Client: Which surface of the target does the binder cover? The target is the ribonuclease VapC from Spirochaetales, possibly just one domain of it, and the binder is a nanobody.

Target sequence: MEYLCDTNVVGELMRREPDPRLLQWFRTMDRVFISVITVEETLFGLRRKGLVHKEAWFRRFLLGAAEVVPVDGETAAWAGERRGEHAAAGMTRTQADALIAACAWRRGLVVATRNVRDFEGYGLPVFNPFDQR

Starting nanobody: QVQLQESGGGLVQPGGSLRLSCAASGFTSSIFRYRWYRQAPGEEREFVAFINVSNGKTNYADSVKGRFTISRDNGKNTLYLQMNSLKPEDTAVYFCVALALRLEFSWGQGTQVTVSS

Backbone model:
């Protein structure tokens, strides 16, 4: 079973002392996937705060632990359709979350997130790696 | 400071073999995963092989399955890539990446493999 990590999961892995439940889960993975959207969000946040050592770590993480999922035309179309359907039903979704969900859909991945509700309604499997069983 | 040193590259004829080595040092926690990548000039990096130390699981890129074998030396933190039946398209700089339990990442400077007819 392979997972696409949302931006907040990646942010937690970069903390000095990440949540031990997340670490235990992460260490069982052969690799994780992240959206190109998460790459943009992460580098934006790190650069805005001048966190140069975390930027270096993130680039190493991309090389050694992650596979990046691009947004192609089919991925973008699916994201727009789902976000539009949700909006028509009174549910406002961010563009970033819709595109992240679409990357998971495109590759048949489970969404790994702390915020399960942000990814409900896309018809995708969702997993919270912060829940200790 | 964590360090990786690749060695064993060189010039070889098509159909030949090479064994690459990657020696790891300076990690403050146990390494649990290694990967080999390669990169030819002007191209993106390409995954080659990985090994998870804790469960022995391996995986290979389709382009090298059946020809390459990743392994490690017990107790020495040394990773190997045995490359057989080499082809000109295997020409690249090969580098290893290690990940330790405290999320320490490291990679080396690479070793050149050239397969020339």
């Amino acid at each position: 079973m392979e997972y696409l990590c949302d931006t907040n999961v990646v942010g937690e892995l970069m903390r000095r002392e990440p949540d031990p439940r997340l670490l235990q889960w992460f260490r069982t993975m052969d690799r994780v996937f992240i959206s190109v959207i998460t790459v943009e969000e992460t580098l934006f946040g790190l650069r805005r705060k001048g966190l140069v050592h975390k930027e270096a770590w993130f680039r190493r993480f991309l090389l050694g632990a992650a596979e990046v999922v691009p947004v192609d035309g089919e991925t973008a179309a699916w994201a727009g359709e789902r976000r539009g359907e949700h909006a028509a039903a009174g549910m406002t979704r961010t563009q970033a979350d819709a595109l992240i969900a679409a990357c998971a859909w495109r590759r048949g991945l489970v969404v790994a997130t702390r915020n399960v509700r942000d990814f409900e309604g896309y018809g995708l499997p969702v997993f919270n790696p912060f829940d200790q069983r | 400071q964590v360090q990786l040193q690749e060695s064993g590259g060189g010039l070889v004829q098509p159909g030949g073999s090479l064994r690459l080595s990657c020696a790891a040092s300076g990690f403050t926690s146990s390494i649990f995963r290694y990967r080999w990548y390669r990169q030819a000039p002007g191209e993106e990096r390409e995954f080659v092989a990985f090994i998870n130390v804790s469960n022995g699981k391996t995986n290979y890129a389709d382009s090298v399955k059946g020809r390459f074998t990743i392994s490690r030396d017990n107790g020495k933190n040394t990773l190997y890539l045995q490359m057989n039946s080499l082809k000109p398209e295997d020409t690249a700089v090969y580098f290893c990446v290690a990940l330790a339990l405290r999320l320490e990442f490291s990679w080396g400077q690479g070793t050149q493999v050239t397969v020339s007819s």

Consultant: It covers a largely hydrophobic helical patch, including the target's L23, F26, W57, F61 and L63, bordered by the charged R27, R60 and loop residue D30. The nanobody's CDR3 lies across the patch, with CDR1, CDR2 and some framework residues around it. Numbering is sequential along each chain, rather than by an antibody scheme. All structures and binding effects here are computed predictions, not measurements.

Client: What happens with V97I, A100T and L101Y together in CDR3?

Consultant: The modelled interaction gets stronger, and this mutant becomes the parent sequence, the one that further changes build on. Binder V97 only grazes the target's G64, whereas the longer isoleucine rests against it. Y101 keeps the leucine's backbone hydrogen bond and packing with target R27, and position 100 makes no lasting contact either way. A closer fit over the glycine is plausible, but the three changes share the credit.

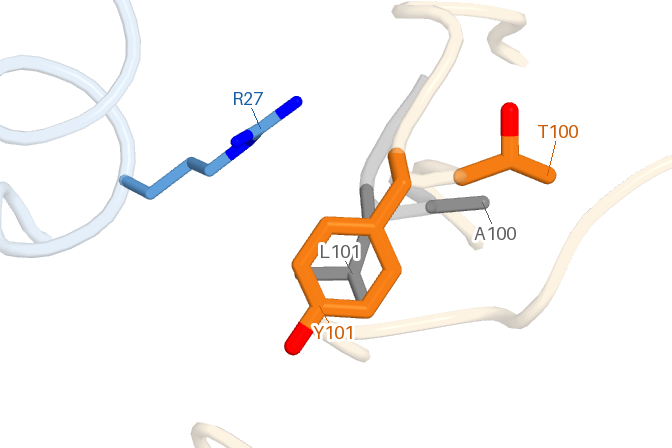
L101Y and A100T are shown with target R27, with old side chains in gray, new ones in orange and target residues in blue. Dashes in these pictures mark polar contacts in a single prediction; the description keeps to bonds found in a majority of the models.

Client: What about S54D in CDR2?

Consultant: The modelled interaction is essentially unchanged, so the parent sequence stays. Neither serine nor aspartate holds a contact with the target, which presumably leaves the added charge with little to do.

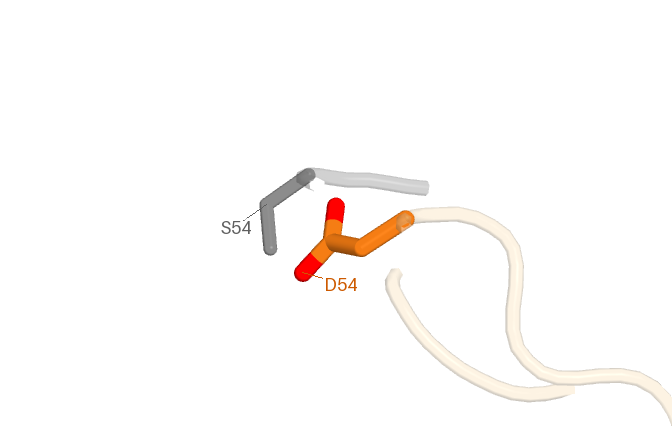
S54D is shown, with no target residue near enough to be drawn.

Client: And L103Y in CDR3?

Consultant: It makes the modelled interaction far weaker and is dropped. The binder's leucine nestles among target L13, L23, F26 and W57, while its backbone hydrogen-bonds to W57. With tyrosine, the binder can no longer be placed reliably. A bigger, rigid ring with a polar tip probably fits poorly in that greasy pocket.

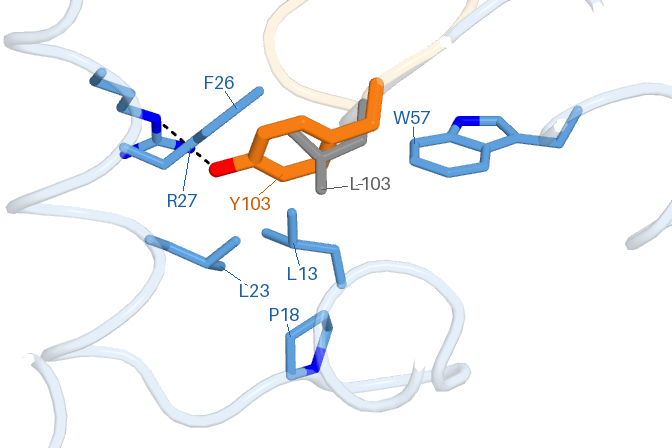
L103Y is shown among target L13, P18, L23, F26, R27 and W57.

Client: How does the combination of R33A, S54D and I97V fare?

Consultant: The modelled interaction stays about level, and none of the three is kept. The binder loses R33's hydrogen bond to the target's M29 backbone, I97's contact with G64 and W107's with R60, while position 54 still contributes no contact. In exchange, binder R35 and Y37 bond to the backbones of target M29 and G64 respectively, and binder F50 meets M29. Gains and losses may cancel.

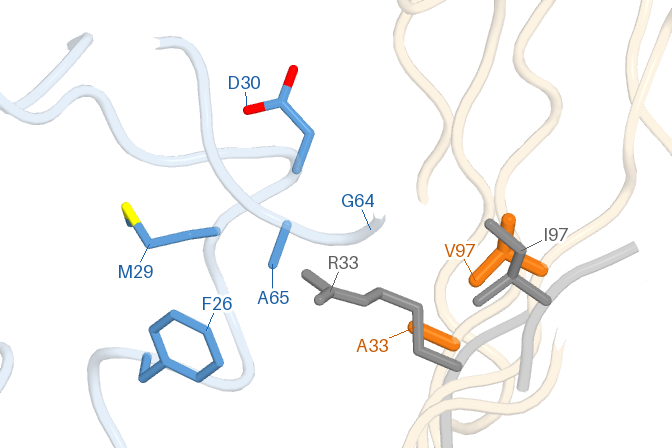
R33A and I97V are shown with target F26, M29, D30, G64 and A65.

Client: What does L99R do in CDR3?

Consultant: It leaves the modelled interaction much the same, so the parent sequence keeps L99. That leucine only brushes target F26, whereas arginine hydrogen-bonds to the M29 and D30 backbones and touches A65. Binder R33 also gains a salt bridge with target D30 and a bond to the R27 backbone. Extra polar contacts need not help, perhaps because the groups involved must give up water to form them.

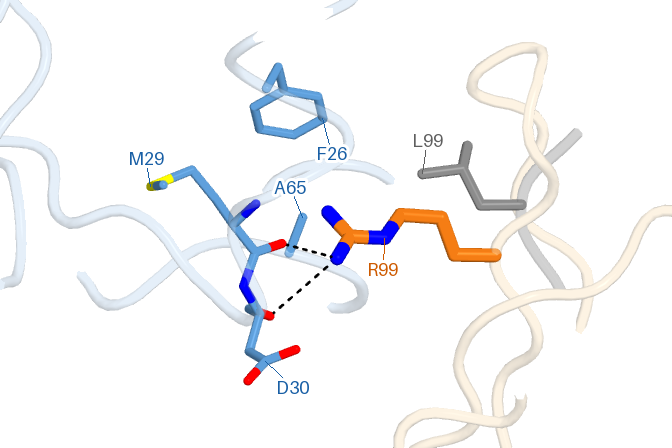
L99R is shown with target F26, M29, D30 and A65.

Client: And L99A together with R102S?

Consultant: This pair strengthens the modelled interaction, giving a new parent sequence. Neither new side chain has a persistent target contact, nor does the arginine being replaced. However, binder F105 now reaches target F26, which L99 used to skim. Smaller side chains may let CDR3 settle better, though I cannot assign the gain to either change.

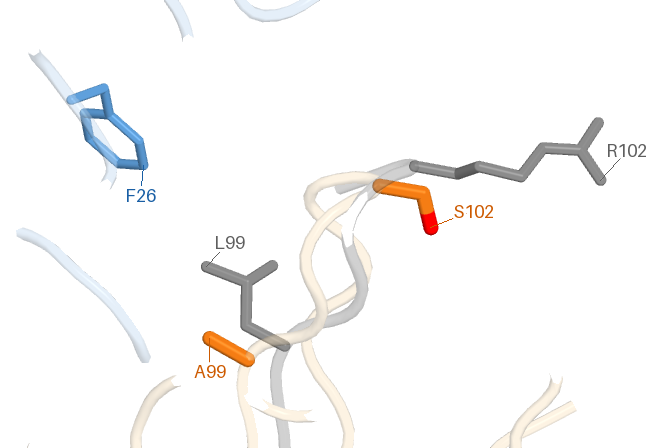
L99A and R102S are shown with target F26.

Client: What comes of K57R in CDR2 with F105W in CDR3?

Consultant: The modelled interaction weakens, and both are set aside. Binder R57 keeps the lysine's salt bridge to target D30 but loses its packing there. Binder F105 lies against target F26, W57, R60, F61, G64 and A65, and tryptophan retains all but W57. Binder R33 also loses its bond to the target's G64 backbone. The larger ring may sit awkwardly, but either change could be responsible.

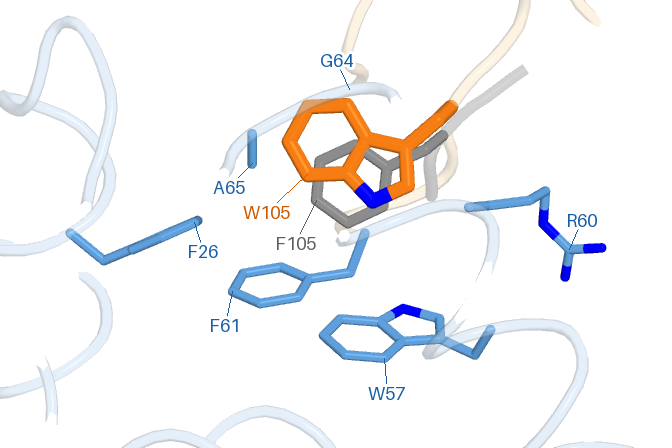
F105W is shown with target F26, W57, R60, F61, G64 and A65.

Client: How about Y101I?

Consultant: There is no appreciable shift in the modelled interaction, and tyrosine stays. Isoleucine, like tyrosine and the original leucine, leans on target R27 and hydrogen-bonds to it through the binder's backbone. That bond needs no particular side chain, which may explain the tolerance.

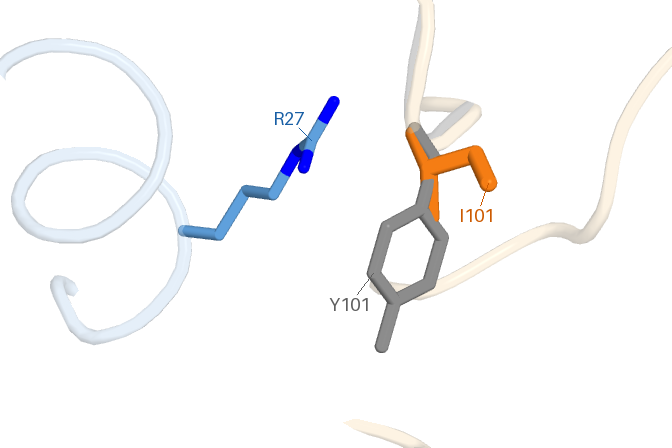
Y101I is shown beside target R27.

Client: What is the effect of N55S in CDR2?

Consultant: The modelled interaction holds steady, and the parent sequence is retained. Neither asparagine nor serine engages the target consistently, so this seems to be a swap of small polar groups outside the working interface.

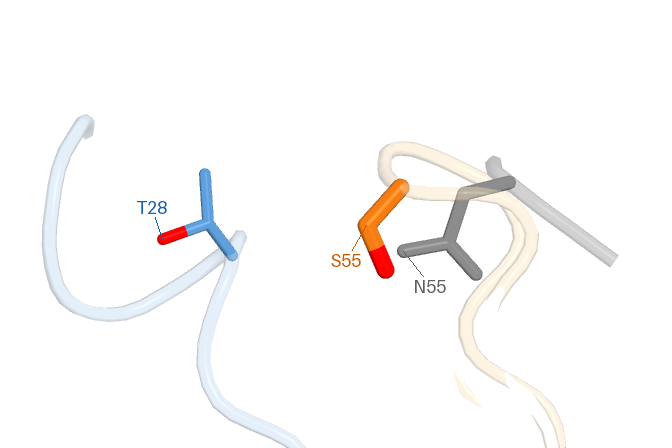
N55S is shown near target T28.

Client: And F50H in CDR2 combined with F105E?

Consultant: The modelled interaction becomes much weaker, so neither is carried forward. No dependable binding arrangement emerges. The mutant replaces the binder ring that touches target D30, and also puts a charge where F105 meets target F26, W57 and F61. Burying a carboxylate there is likely costly, even with target R60 nearby, although the histidine may contribute too.

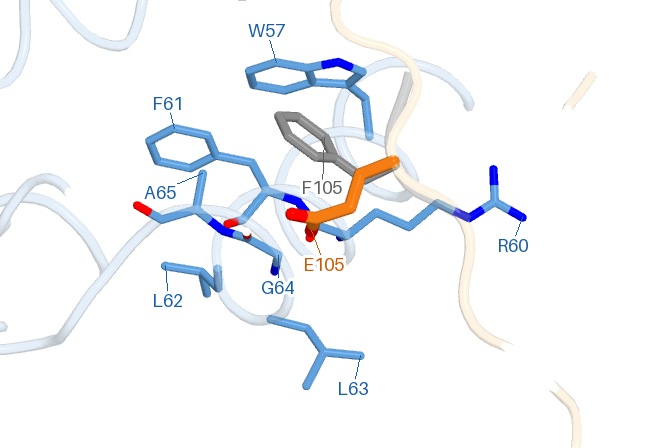
F105E, laid onto the parent sequence's pose, is shown with target W57, R60, F61, L62, L63, G64 and A65.

Client: What does R33A in CDR1 do by itself?

Consultant: It gives a stronger modelled interaction and joins the parent sequence. Alanine gives up the arginine's hydrogen bonds to the target's D30 and G64 backbones and its packing with D30 and A65. Binder I97 also loses touch with target L63. Meanwhile, binder N59 bonds to target D30, R45 bonds to the L63 backbone, and F50 meets M29. Removing the long side chain seems to let other residues approach. The earlier neutral mutant containing R33A had other changes and a different parent sequence, so context appears to matter.

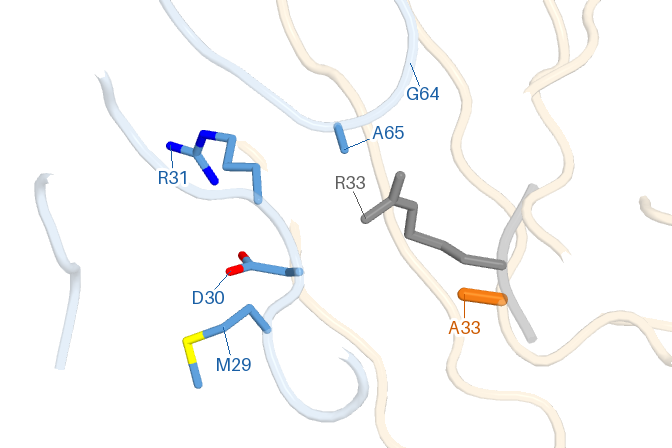
R33A is shown with target M29, D30, R31, G64 and A65.

Client: What about N52W in CDR2 plus F105V?

Consultant: The modelled interaction is far weaker, and the pair is discarded. The prediction finds no trustworthy placement for the binder. Tryptophan replaces an asparagine that hydrogen-bonds to the target's R27 backbone, and valine is probably too short to span F105's hydrophobic site. Crowding at one position, a cavity at the other, or both could explain it.

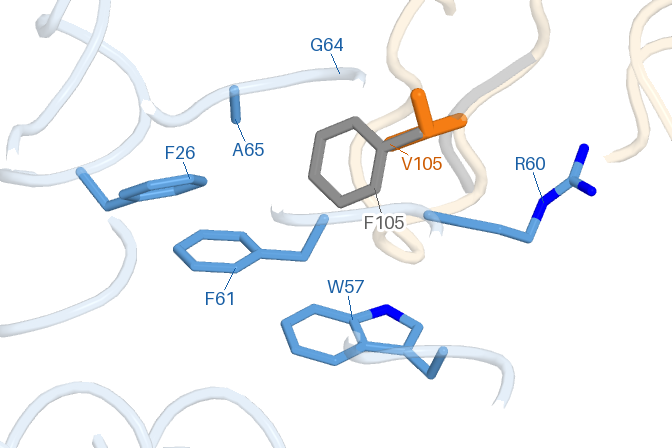
F105V, laid onto the parent sequence's pose, is shown with target F26, W57, R60, F61, G64 and A65.

Client: And I97V alone?

Consultant: The modelled interaction hardly moves, so isoleucine remains. Valine makes only glancing contact with target G64, but binder W107 now touches that glycine, while F105 loses target F26. Isoleucine's extra carbon therefore looks dispensable in this parent sequence.

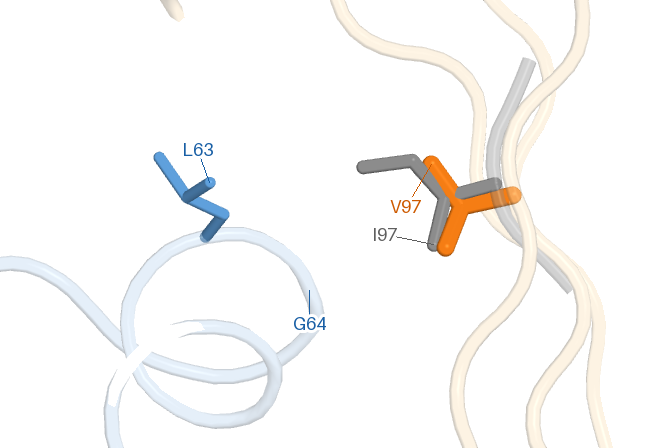
I97V is shown with target L63 and G64.

Client: How does L103E fare?

Consultant: It weakens the modelled interaction sharply and is not kept. The leucine's contacts with target L23, F26 and W57 give way to an uncertain placement of the whole binder. That pocket offers a carboxylate little to replace the water it would shed. Together with the tyrosine result, this suggests a need for a compact, nonpolar side chain.

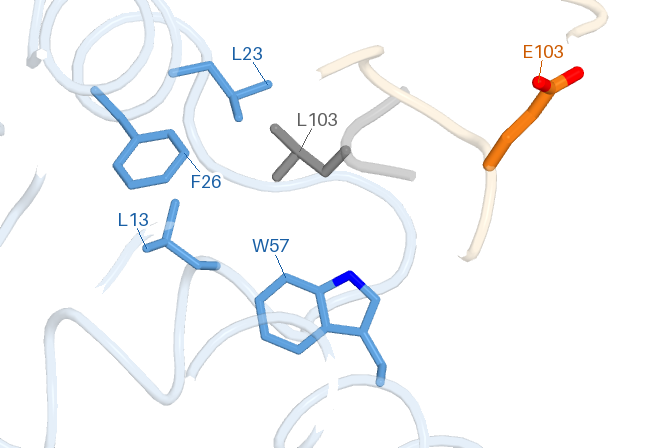
L103E, laid onto the parent sequence's pose, is shown with target L13, L23, F26 and W57.

Client: What happens with F105L?

Consultant: The modelled interaction gets much weaker, so phenylalanine stays. Leucine still touches target W57, R60 and F61 and adds a backbone hydrogen bond to R60, but it loses F26, G64 and A65. Binder Y37 picks up target G64, apparently without making up the loss. This single change suggests that hydrophobicity is not enough, and that the site needs the ring's flat shape and reach.

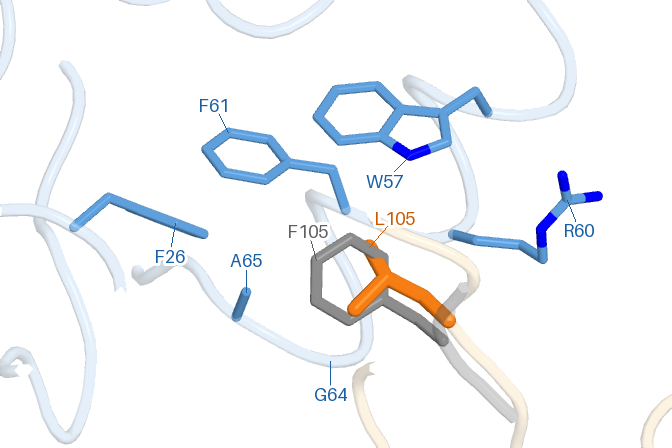
F105L is shown with target F26, W57, R60, F61, G64 and A65.

Client: And F32Y in CDR1?

Consultant: The modelled interaction strengthens, and this mutant becomes the parent sequence. Both rings lie against target R27, a common pairing of aromatic and arginine side chains. The added hydroxyl may suit that polar edge, but the contacts alone do not explain the gain.

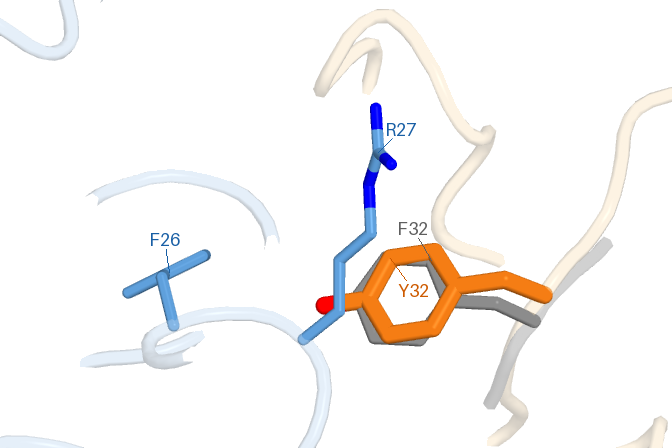
F32Y is shown with target F26 and R27.

Client: Which design comes out best overall?

Consultant: That latest parent sequence, which carries F32Y, R33A, V97I, L99A, A100T, L101Y and R102S. Its modelled interaction is far stronger than the starting nanobody's, and its interface is predicted with confidence.

Final nanobody: QVQLQESGGGLVQPGGSLRLSCAASGFTSSIYAYRWYRQAPGEEREFVAFINVSNGKTNYADSVKGRFTISRDNGKNTLYLQMNSLKPEDTAVYFCIAATYSLEFSWGQGTQVTVSS

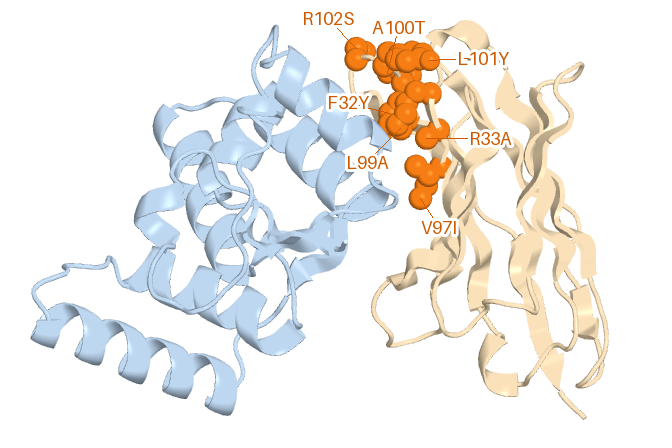
The final complex is shown with the target in pale blue, the binder in pale orange and side chains that differ from the start as orange spheres.

Client: So what does this target want from a binder?

Consultant: The predictions favor two hydrophobic CDR3 anchors: leucine at 103, in the pocket of target L13, L23, F26 and W57, and phenylalanine at 105, reaching from target F26 across F61 to A65. Around them, target R27 is met by tyrosine at binder 32 and by tyrosine or isoleucine at 101. The target's loop from M29 to R31 takes hydrogen bonds from binder R35 and N59 and packing from F47 and F50. Binder R45, I97 and W107 cover the stretch with target R60, L63 and G64.

The predictions also favor alanine at binder 33 and, as a pair, small residues at 99 and 102, while 54 and 55 tolerate the swaps tried. They argue against charge or extra bulk at 103 and against replacing F105, since every mutant that does so has a weaker modelled interaction. Extra hydrogen bonds alone are no assurance of better predicted binding.